Look first at the surface the binder has to cover. The target is a TonB-like protein from Gallaecimonas pentaromativorans, and the patch in question is mostly greasy. One helix offers L27, A28, A31, M34 and Q35, and another offers E108 and A109. Strands add L54, V56, H74, E111, I112, N113, F114 and T115, and loops bring in A51, G118, L119 and D120. So there is oil in the middle, small alanines that leave shallow ground, and acidic groups at E108, E111 and D120. What should a binder bring to such a place?

The target's sequence: MKRILLPALLALAGCSEQPEPQACQGLAACAAQMQQRVVSHADWVCHPELAQYLVVVTVRLDRQGQALGLGVSHSSGNSMVDNQSLEAVQQSLPLYEVSSLSDADFAEASEINFTFAGLDR

The binder is a nanobody, a single antibody domain that reaches out with three loops, CDR1, CDR2 and CDR3. Residue numbers simply count along each chain as shown, not by an antibody numbering scheme. Everything said here about structure and binding comes from computed predictions, and nothing has been measured.

The starting nanobody, and the first parent sequence: QVQLVESGGGLVQTGGSLRLSCAASGRTFSKYAMGWFRQAPGKEREFVSSIMPVGDNTFYANSVKGRFTISRDNAKNTVYLQMNSLKAEDTAVYYCAAARGVVFVSGGFVVYDYWGQGTQVTVSS

A model of the two together, with the target as the first chain:
Amino acid sequence: MKRILLPALLALAGCSEQPEPQACQGLAACAAQMQQRVVSHADWVCHPELAQYLVVVTVRLDRQGQALGLGVSHSSGNSMVDNQSLEAVQQSLPLYEVSSLSDADFAEASEINFTFAGLDR
Amino acid sequence: QVQLVESGGGLVQTGGSLRLSCAASGRTFSKYAMGWFRQAPGKEREFVSSIMPVGDNTFYANSVKGRFTISRDNAKNTVYLQMNSLKAEDTAVYYCAAARGVVFVSGGFVVYDYWGQGTQVTVSS
Repeated sequence: MKRILLPALLALAGCSEQPEPQACQGLAACAAQMQQRVVSHADWVCHPELAQYLVVVTVRLDRQGQALGLGVSHSSGNSMVDNQSLEAVQQSLPLYEVSSLSDADFAEASEINFTFAGLDR
Repeated sequence: QVQLVESGGGLVQTGGSLRLSCAASGRTFSKYAMGWFRQAPGKEREFVSSIMPVGDNTFYANSVKGRFTISRDNAKNTVYLQMNSLKAEDTAVYYCAAARGVVFVSGGFVVYDYWGQGTQVTVSS
């Protein structure tokens, strides 16, 4: 009986268990790798007292994974949480995973919402 | 850990409608992007629809736009897929999924953490 599907394991970042890195072979795998790297920089998601917060950071990328635009698109209402989430994306730049994508896949990945949500413990 | 349970599948004629439900366990449902996928026999699982945890952002595969509508009820920890104008090609096992991951704005792509067991939808002529 599988309690967690294999793709779902890749989204557990920033707390006690590190997801295994995966080879970046196409849109889905590259998205998972970017998520893992970005969320690993967001320490606040592991703090139980911050579990109520949700932040969305939007980044627009060039073909090399550098930010053409970056900002908090949905504020948590807590400036420290928002700023840490923004910095997590900044520390992950360049998001080099997009440079290996086809033109069609890059068109989909050229603007990304990163969702940071506090973990329940 | 989130558990997801789909319901509402069944047999329906071409042109008919079904409404799928996915009940989620846990108090943090409102934090997750929710999605529907489907897998026909001998085919890979494909994206159907997704809905963000905030705002009213919804995304659809081109093959279902205008026919399917995703919605969520955070008070009931449930996501829905209203399927209208069903076609034989919609026959598949439909899976509910939940994620806190990446969403590509133009494509609606989401990296999903949790998956349900699936519910069968069969569309007959």

The starting design has no settled predicted placement on the target, so at the outset we must reason from side chains alone.

Begin with G101, near the start of CDR3. Were the binder to carry G101N, how would it fare against the target relative to the parent sequence?

Result: predicted to be on par with it, so the parent sequence stays. Glycine has no side chain, while asparagine brings a small, polar, uncharged one. Neither version settles into a reliable modelled position, so no contact can explain the tie. We can infer only that a modest neutral group is tolerated here.

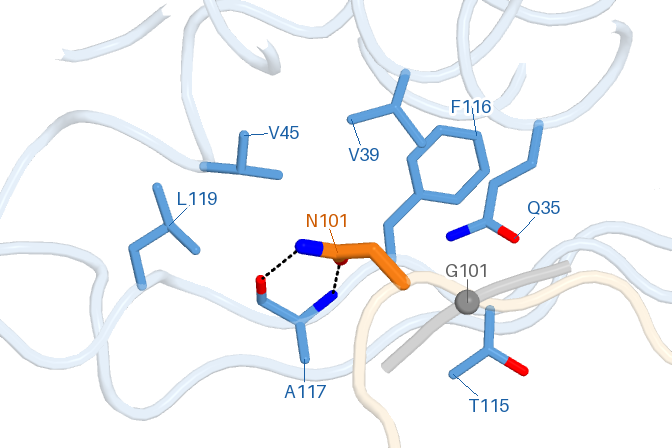
Close-up of G101N, with the old side chain gray, the new one orange and the target's residues blue, among them Q35, T115, F116 and L119. Each close-up shows one of several predicted models, with close polar atoms joined by dashes; the text goes by what most predictions agree on, which may be fewer bonds.

Now F104, in the middle of CDR3. Is F104V a gain-of-affinity replacement?

Result: no, it reduces predicted affinity, and the parent sequence stays. Valine is still greasy, but it is much smaller than phenylalanine and has no aromatic ring. The likely cost is lost greasy surface. That is an inference from size, since neither version has a dependable modelled contact.

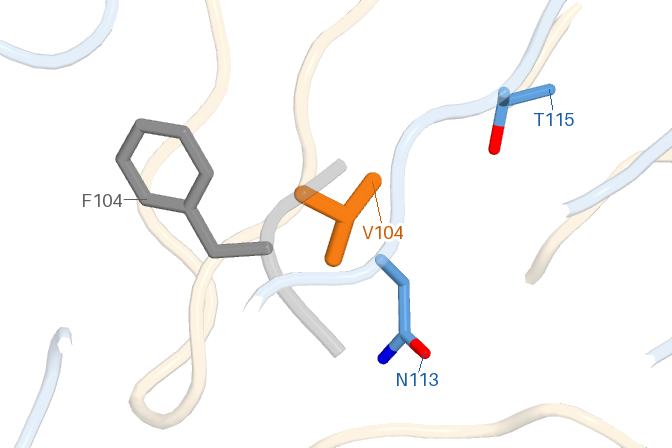
Close-up of F104V beside the target's N113 and T115.

Move to CDR2 and its V54. What is the binding outcome of V54S?

Result: a predicted reduction, so valine remains. Serine is smaller and carries a polar hydroxyl where valine offers only hydrocarbon. On a largely greasy surface, that trade probably gives up more than it gains, though no reliable contact is modelled before or after to confirm it.

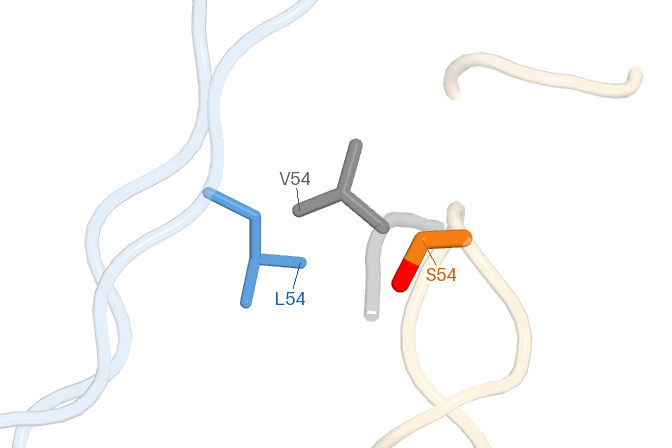
Close-up of V54S beside the target's L54.

Next, three replacements at once, all in CDR3. Is complex formation with the target favoured or disfavoured by G101E, V105I and V111F together?

Result: disfavoured, by prediction, and the parent sequence is kept. The variant adds a negative charge at 101, a slightly larger aliphatic side chain at 105 and an aromatic ring at 111. Because the three arrive together, the loss cannot be pinned on any one of them, and the model shows no firm contacts that would help.

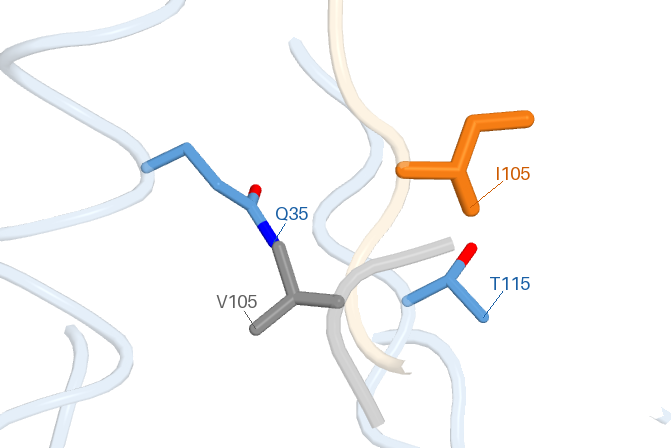
Close-up of V105I, from the variant that also carries G101E and V111F, beside the target's Q35 and T115.

What about the backbone itself? G107 is one of two neighbouring glycines in CDR3. Were the binder to carry G107P, how would it fare relative to the parent sequence?

Result: likely worse, and the glycine stays. Glycine is the most flexible residue and proline the most rigid, so the replacement may deny the loop a shape it needs. The contacts cannot test that idea, because neither version is placed with any certainty.

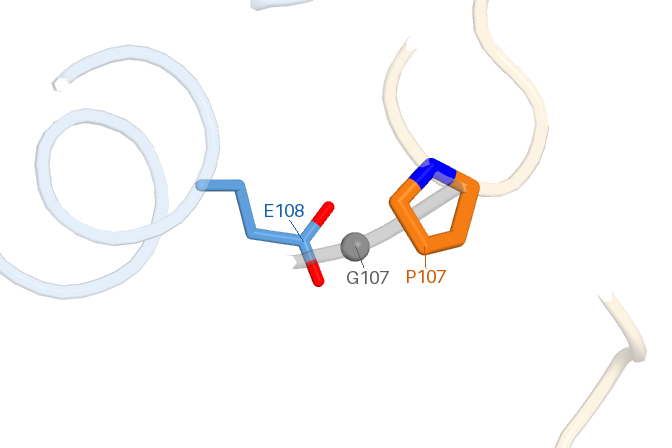
Close-up of G107P beside the target's E108.

Return to V54 in CDR2 with a different polar group. Is V54N a gain-of-affinity replacement?

Result: no, predicted affinity falls, and the parent sequence is unchanged. Asparagine is larger than serine and carries an amide, yet it fares worse than valine too. The shared feature is polarity in place of grease, which is the plausible reason, though again no trustworthy contact backs it up.

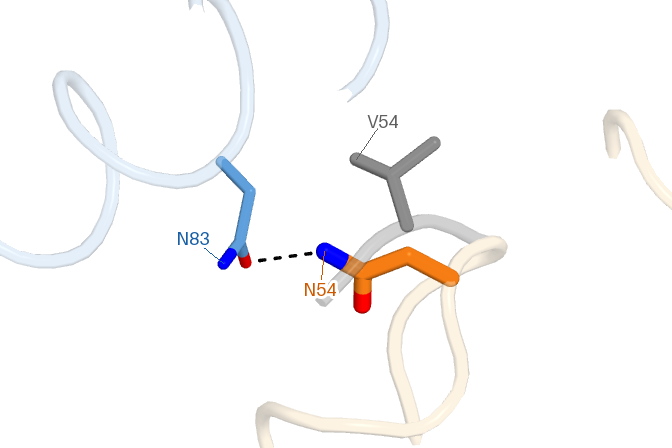
Close-up of V54N beside the target's N83.

Here is another set of three, spread over two loops: P53S and V54D in CDR2, with F104L in CDR3. What is the binding outcome?

Result: a predicted reduction, and none of the three is carried forward. Two greasy CDR2 residues become polar or charged, and an aromatic ring becomes a smaller aliphatic chain. An acidic side chain at 54 also seems ill-suited to a surface that has acids of its own. Still, the replacements come as a package, and the model gives no contacts with which to divide the blame.

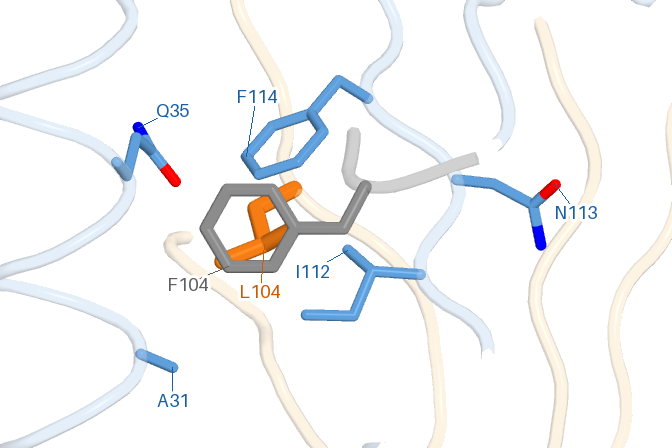
Close-up of F104L, from the variant that also carries P53S and V54D, beside the target's A31, Q35, I112, N113 and F114.

Back to G101. Suppose we offer the greasy surface something large and aromatic. Is complex formation favoured or disfavoured by G101F?

Result: disfavoured, by prediction, so glycine stays. Phenylalanine is far bulkier than either glycine or asparagine, and there may be no room for it at this point in the loop. With no settled placement for either version, that remains a guess from size.

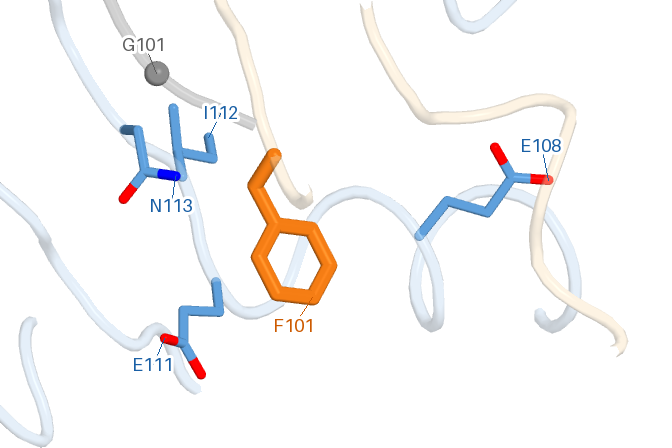
Close-up of G101F beside the target's E108, E111, I112 and N113.

And a charge at the same position, this time alone? Were the binder to carry G101E, how would it fare relative to the parent sequence?

Result: likely worse, and the parent sequence stands. Glutamate brings a negative charge towards a target patch that already holds E108, E111 and D120, so repulsion is a reasonable inference. This variant shows that G101E is predicted to be harmful by itself. It does not tell us how much V105I or V111F added to the loss in the earlier combination.

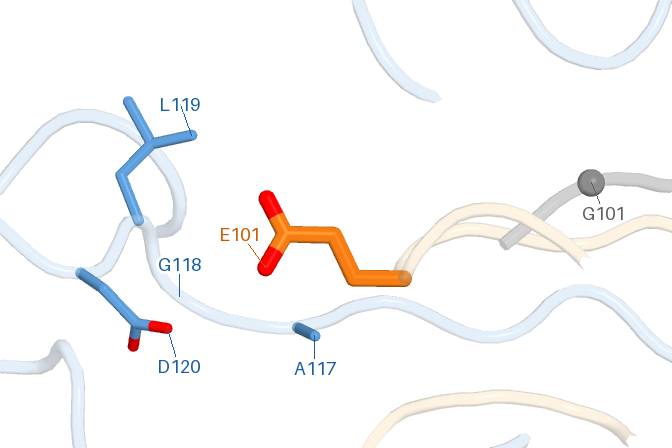
Close-up of G101E beside the target's A117, G118, L119 and D120.

Now the second of the paired glycines, G108. Is G108R a gain-of-affinity replacement?

Result: yes, predicted affinity improves by a large margin, and G108R enters the parent sequence. The complex now has a usable modelled placement. R108 itself makes only a slight contact with the target's E108. Opposite charges should attract, which suits the replacement, but so light a touch does not account for so large a gain.

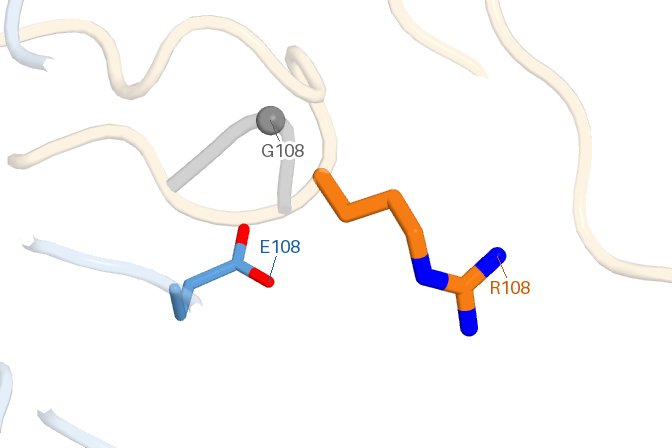
Close-up of G108R beside the target's E108.

With a placement to read, look at F109, next door in CDR3. In the new parent sequence it rests against the target's L27 and A31. What is the binding outcome of F109P?

Result: a large predicted reduction, so phenylalanine stays. Proline has no aromatic ring and much less greasy surface, and the modelled complex loses its settled placement altogether. The simplest inference is that the greasy contact with L27 and A31 matters in this arrangement, though proline's rigidity could also contribute.

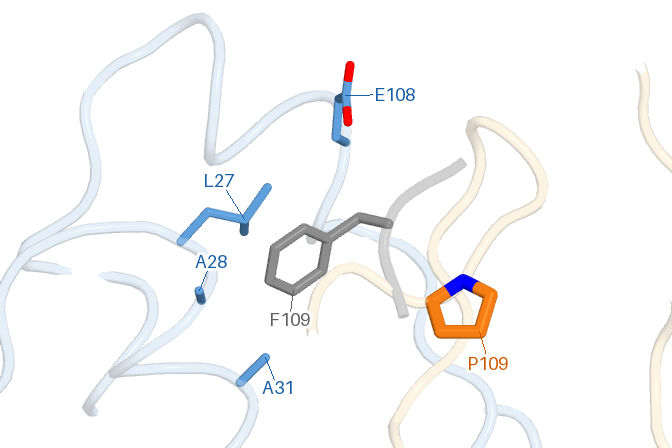
Close-up of F109P beside the target's L27, A28, A31 and E108.

Two residues on sits V111, whose side chain lies against the target's A31 and A32. Is complex formation favoured or disfavoured by V111F?

Result: strongly disfavoured, by prediction, and valine is retained. Both residues are greasy, so polarity is not the issue. Size probably is: valine is compact enough to sit against small alanines, and phenylalanine may not fit there. The variant has no dependable placement, so the clash cannot be seen directly.

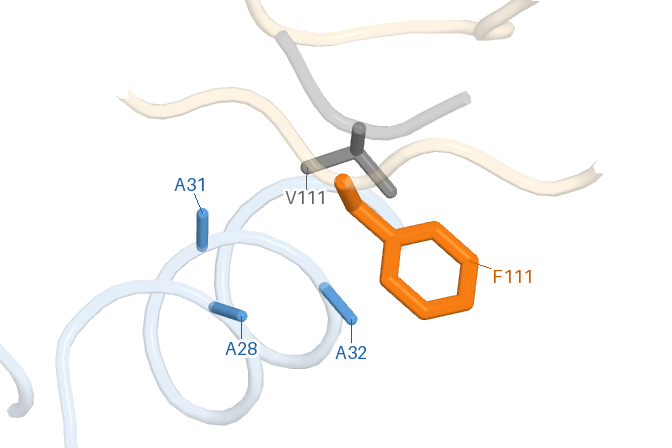
Close-up of V111F beside the target's A28, A31 and A32.

What of V102, early in CDR3, which touches the target's Q35 and F114? Were the binder to carry V102F, how would it fare relative to the parent sequence?

Result: likely worse, so V102 remains. The contacts are mixed. F102 still lies against Q35, and its backbone gains a hydrogen bond to that residue, but the contact with F114 goes. Elsewhere, the binder's V105 gains contact with I112 while T28 loses its contact with D120. Perhaps the bulky ring fits poorly and shifts its surroundings, but the contacts alone do not settle it.

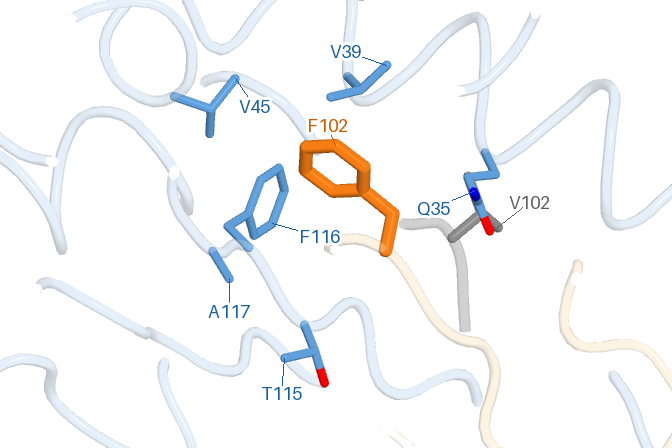
Close-up of V102F beside the target's Q35, T115, F116 and A117.

Turn to CDR1, where R27 makes only a passing contact with the target's D120. Is R27Y a gain-of-affinity replacement?

Result: yes, predicted affinity improves, and R27Y joins G108R in the parent sequence. Y27 turns to the target's R121, lying against it and forming a side-chain hydrogen bond to its backbone. Meanwhile the binder's R100 forms a salt bridge with D120. Tyrosine can offer both an aromatic face and a hydroxyl, which plausibly serves better than an arginine with little to hold.

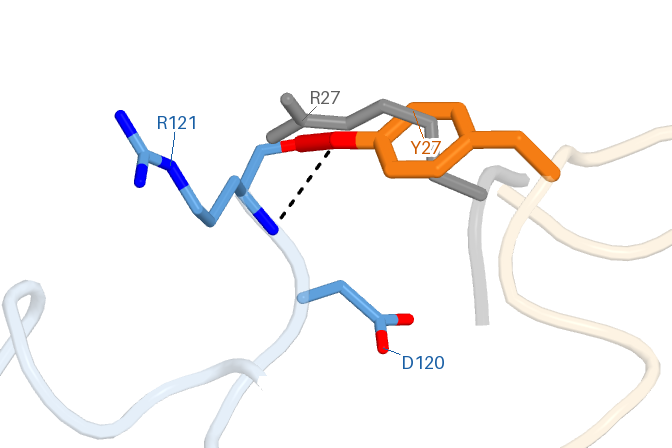
Close-up of R27Y beside the target's D120 and R121.

Its neighbour T28 both touches D120 and hydrogen-bonds to it. Lysine is positive and D120 is negative, so the swap sounds promising on paper. What is the binding outcome of T28K?

Result: a large predicted reduction, and threonine stays. K28 still lies against D120, but the hydrogen bond is gone and no salt bridge appears in its place. The lost bond may be part of the reason. It hardly seems enough for a drop of this size, which the contacts leave unexplained.

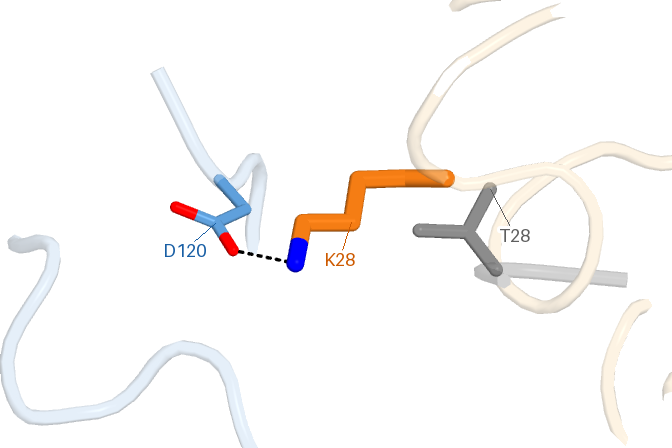
Close-up of T28K beside the target's D120.

Now three replacements along CDR3: V102L, V103F and V105S. In the parent sequence, all three valines make only light contact, 102 with Q35 and F114, 103 with N113, and 105 with E111 and N113. Is complex formation favoured or disfavoured by the set?

Result: favoured, by prediction, and all three enter the parent sequence. L102 now reaches A31, Q35, I112 and F114, with a backbone hydrogen bond to Q35. F103 lies against V56 and N113, and its backbone hydrogen-bonds with N113. S105 touches the target as lightly as before. Elsewhere, K31 gains a salt bridge with D120, the backbone of G101 bonds to T115, and S106 bonds to E108. In exchange, Y27 loses its contact with R121, and K31 its contacts with L54 and A117. Larger greasy side chains at 102 and 103 plausibly help, but the set was tried only as a whole, so no single replacement earns the credit.

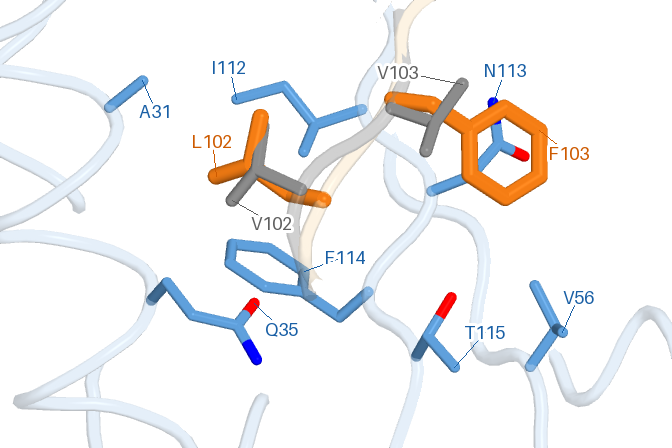
Close-up of V102L and V103F, from the variant that also carries V105S, beside the target's A31, Q35, V56, I112, N113, F114 and T115.

Finally for this loop, consider R100. Were the binder to carry R100H, how would it fare relative to the parent sequence?

Result: predicted to be on par, so the parent sequence stays. In this arrangement neither R100 nor H100 holds a steady contact with the target, and the salt bridge to D120 seen when R27Y came in is no longer a fixture. A side chain with no lasting partner can plausibly be exchanged at little cost.

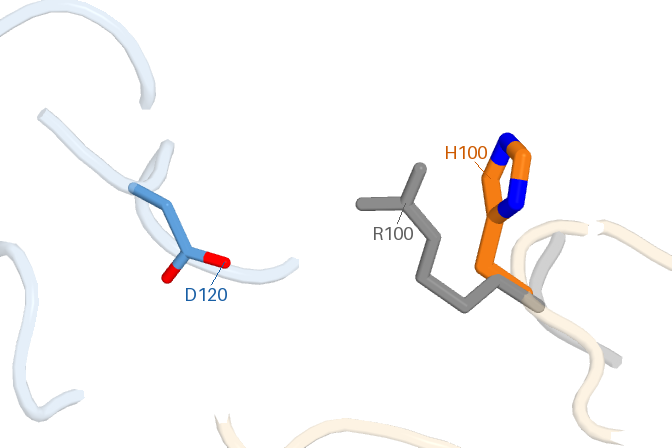
Close-up of R100H beside the target's D120.

The overall best is therefore the parent sequence carrying R27Y, V102L, V103F, V105S and G108R, predicted to bind far better than the starting design: QVQLVESGGGLVQTGGSLRLSCAASGYTFSKYAMGWFRQAPGKEREFVSSIMPVGDNTFYANSVKGRFTISRDNAKNTVYLQMNSLKAEDTAVYYCAAARGLFFSSGRFVVYDYWGQGTQVTVSS

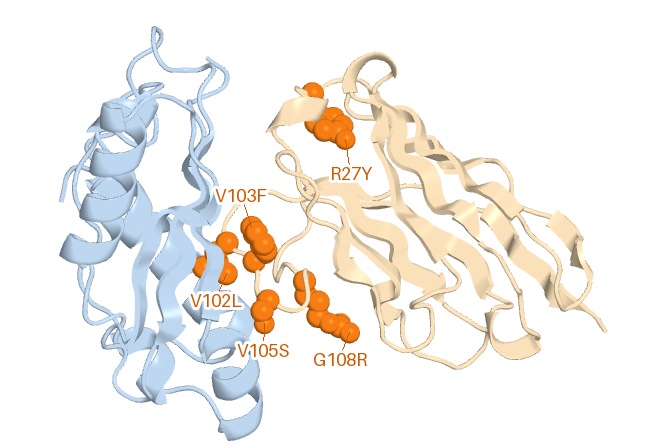
The whole final complex, with the target pale blue, the binder pale orange and the side chains that differ from the start as orange spheres.

So what does this target want from a binder? The predictions favor a CDR3 that presents grease to the groove between helix and strand. L102 covers A31, Q35, I112 and F114; F103 meets V56 and N113; F104 reaches L27, E108, A109 and I112; and V110 sits on L27, A28 and A31. At 104 a large aromatic looks best, since valine alone does worse and leucine does worse within a set. At 102 leucine appears in the best design and phenylalanine does worse, though leucine was never tried alone. At 111 the predictions favor compact valine over phenylalanine.

In CDR2, keep 54 greasy: V54 rests on the target's L54 and H74, and serine and asparagine each cost predicted affinity, as does a set containing aspartate. P53 also touches L54, but it was changed only within that set.

Around the edge, polar partners help. K31 forms a salt bridge with D120 and side-chain hydrogen bonds to the backbones of A51 and G118, while S106 bonds to E108. Neither was varied, so their importance is inferred. Positive charge is not a universal answer, either: arginine at 108 goes with a large predicted gain, yet lysine at 28 goes with a large loss.

Finally, keep 101 small and free of negative charge, because its backbone bonds to T115, and be wary of proline at 107 and 109. Whether the best design truly binds is unknown until someone tests it.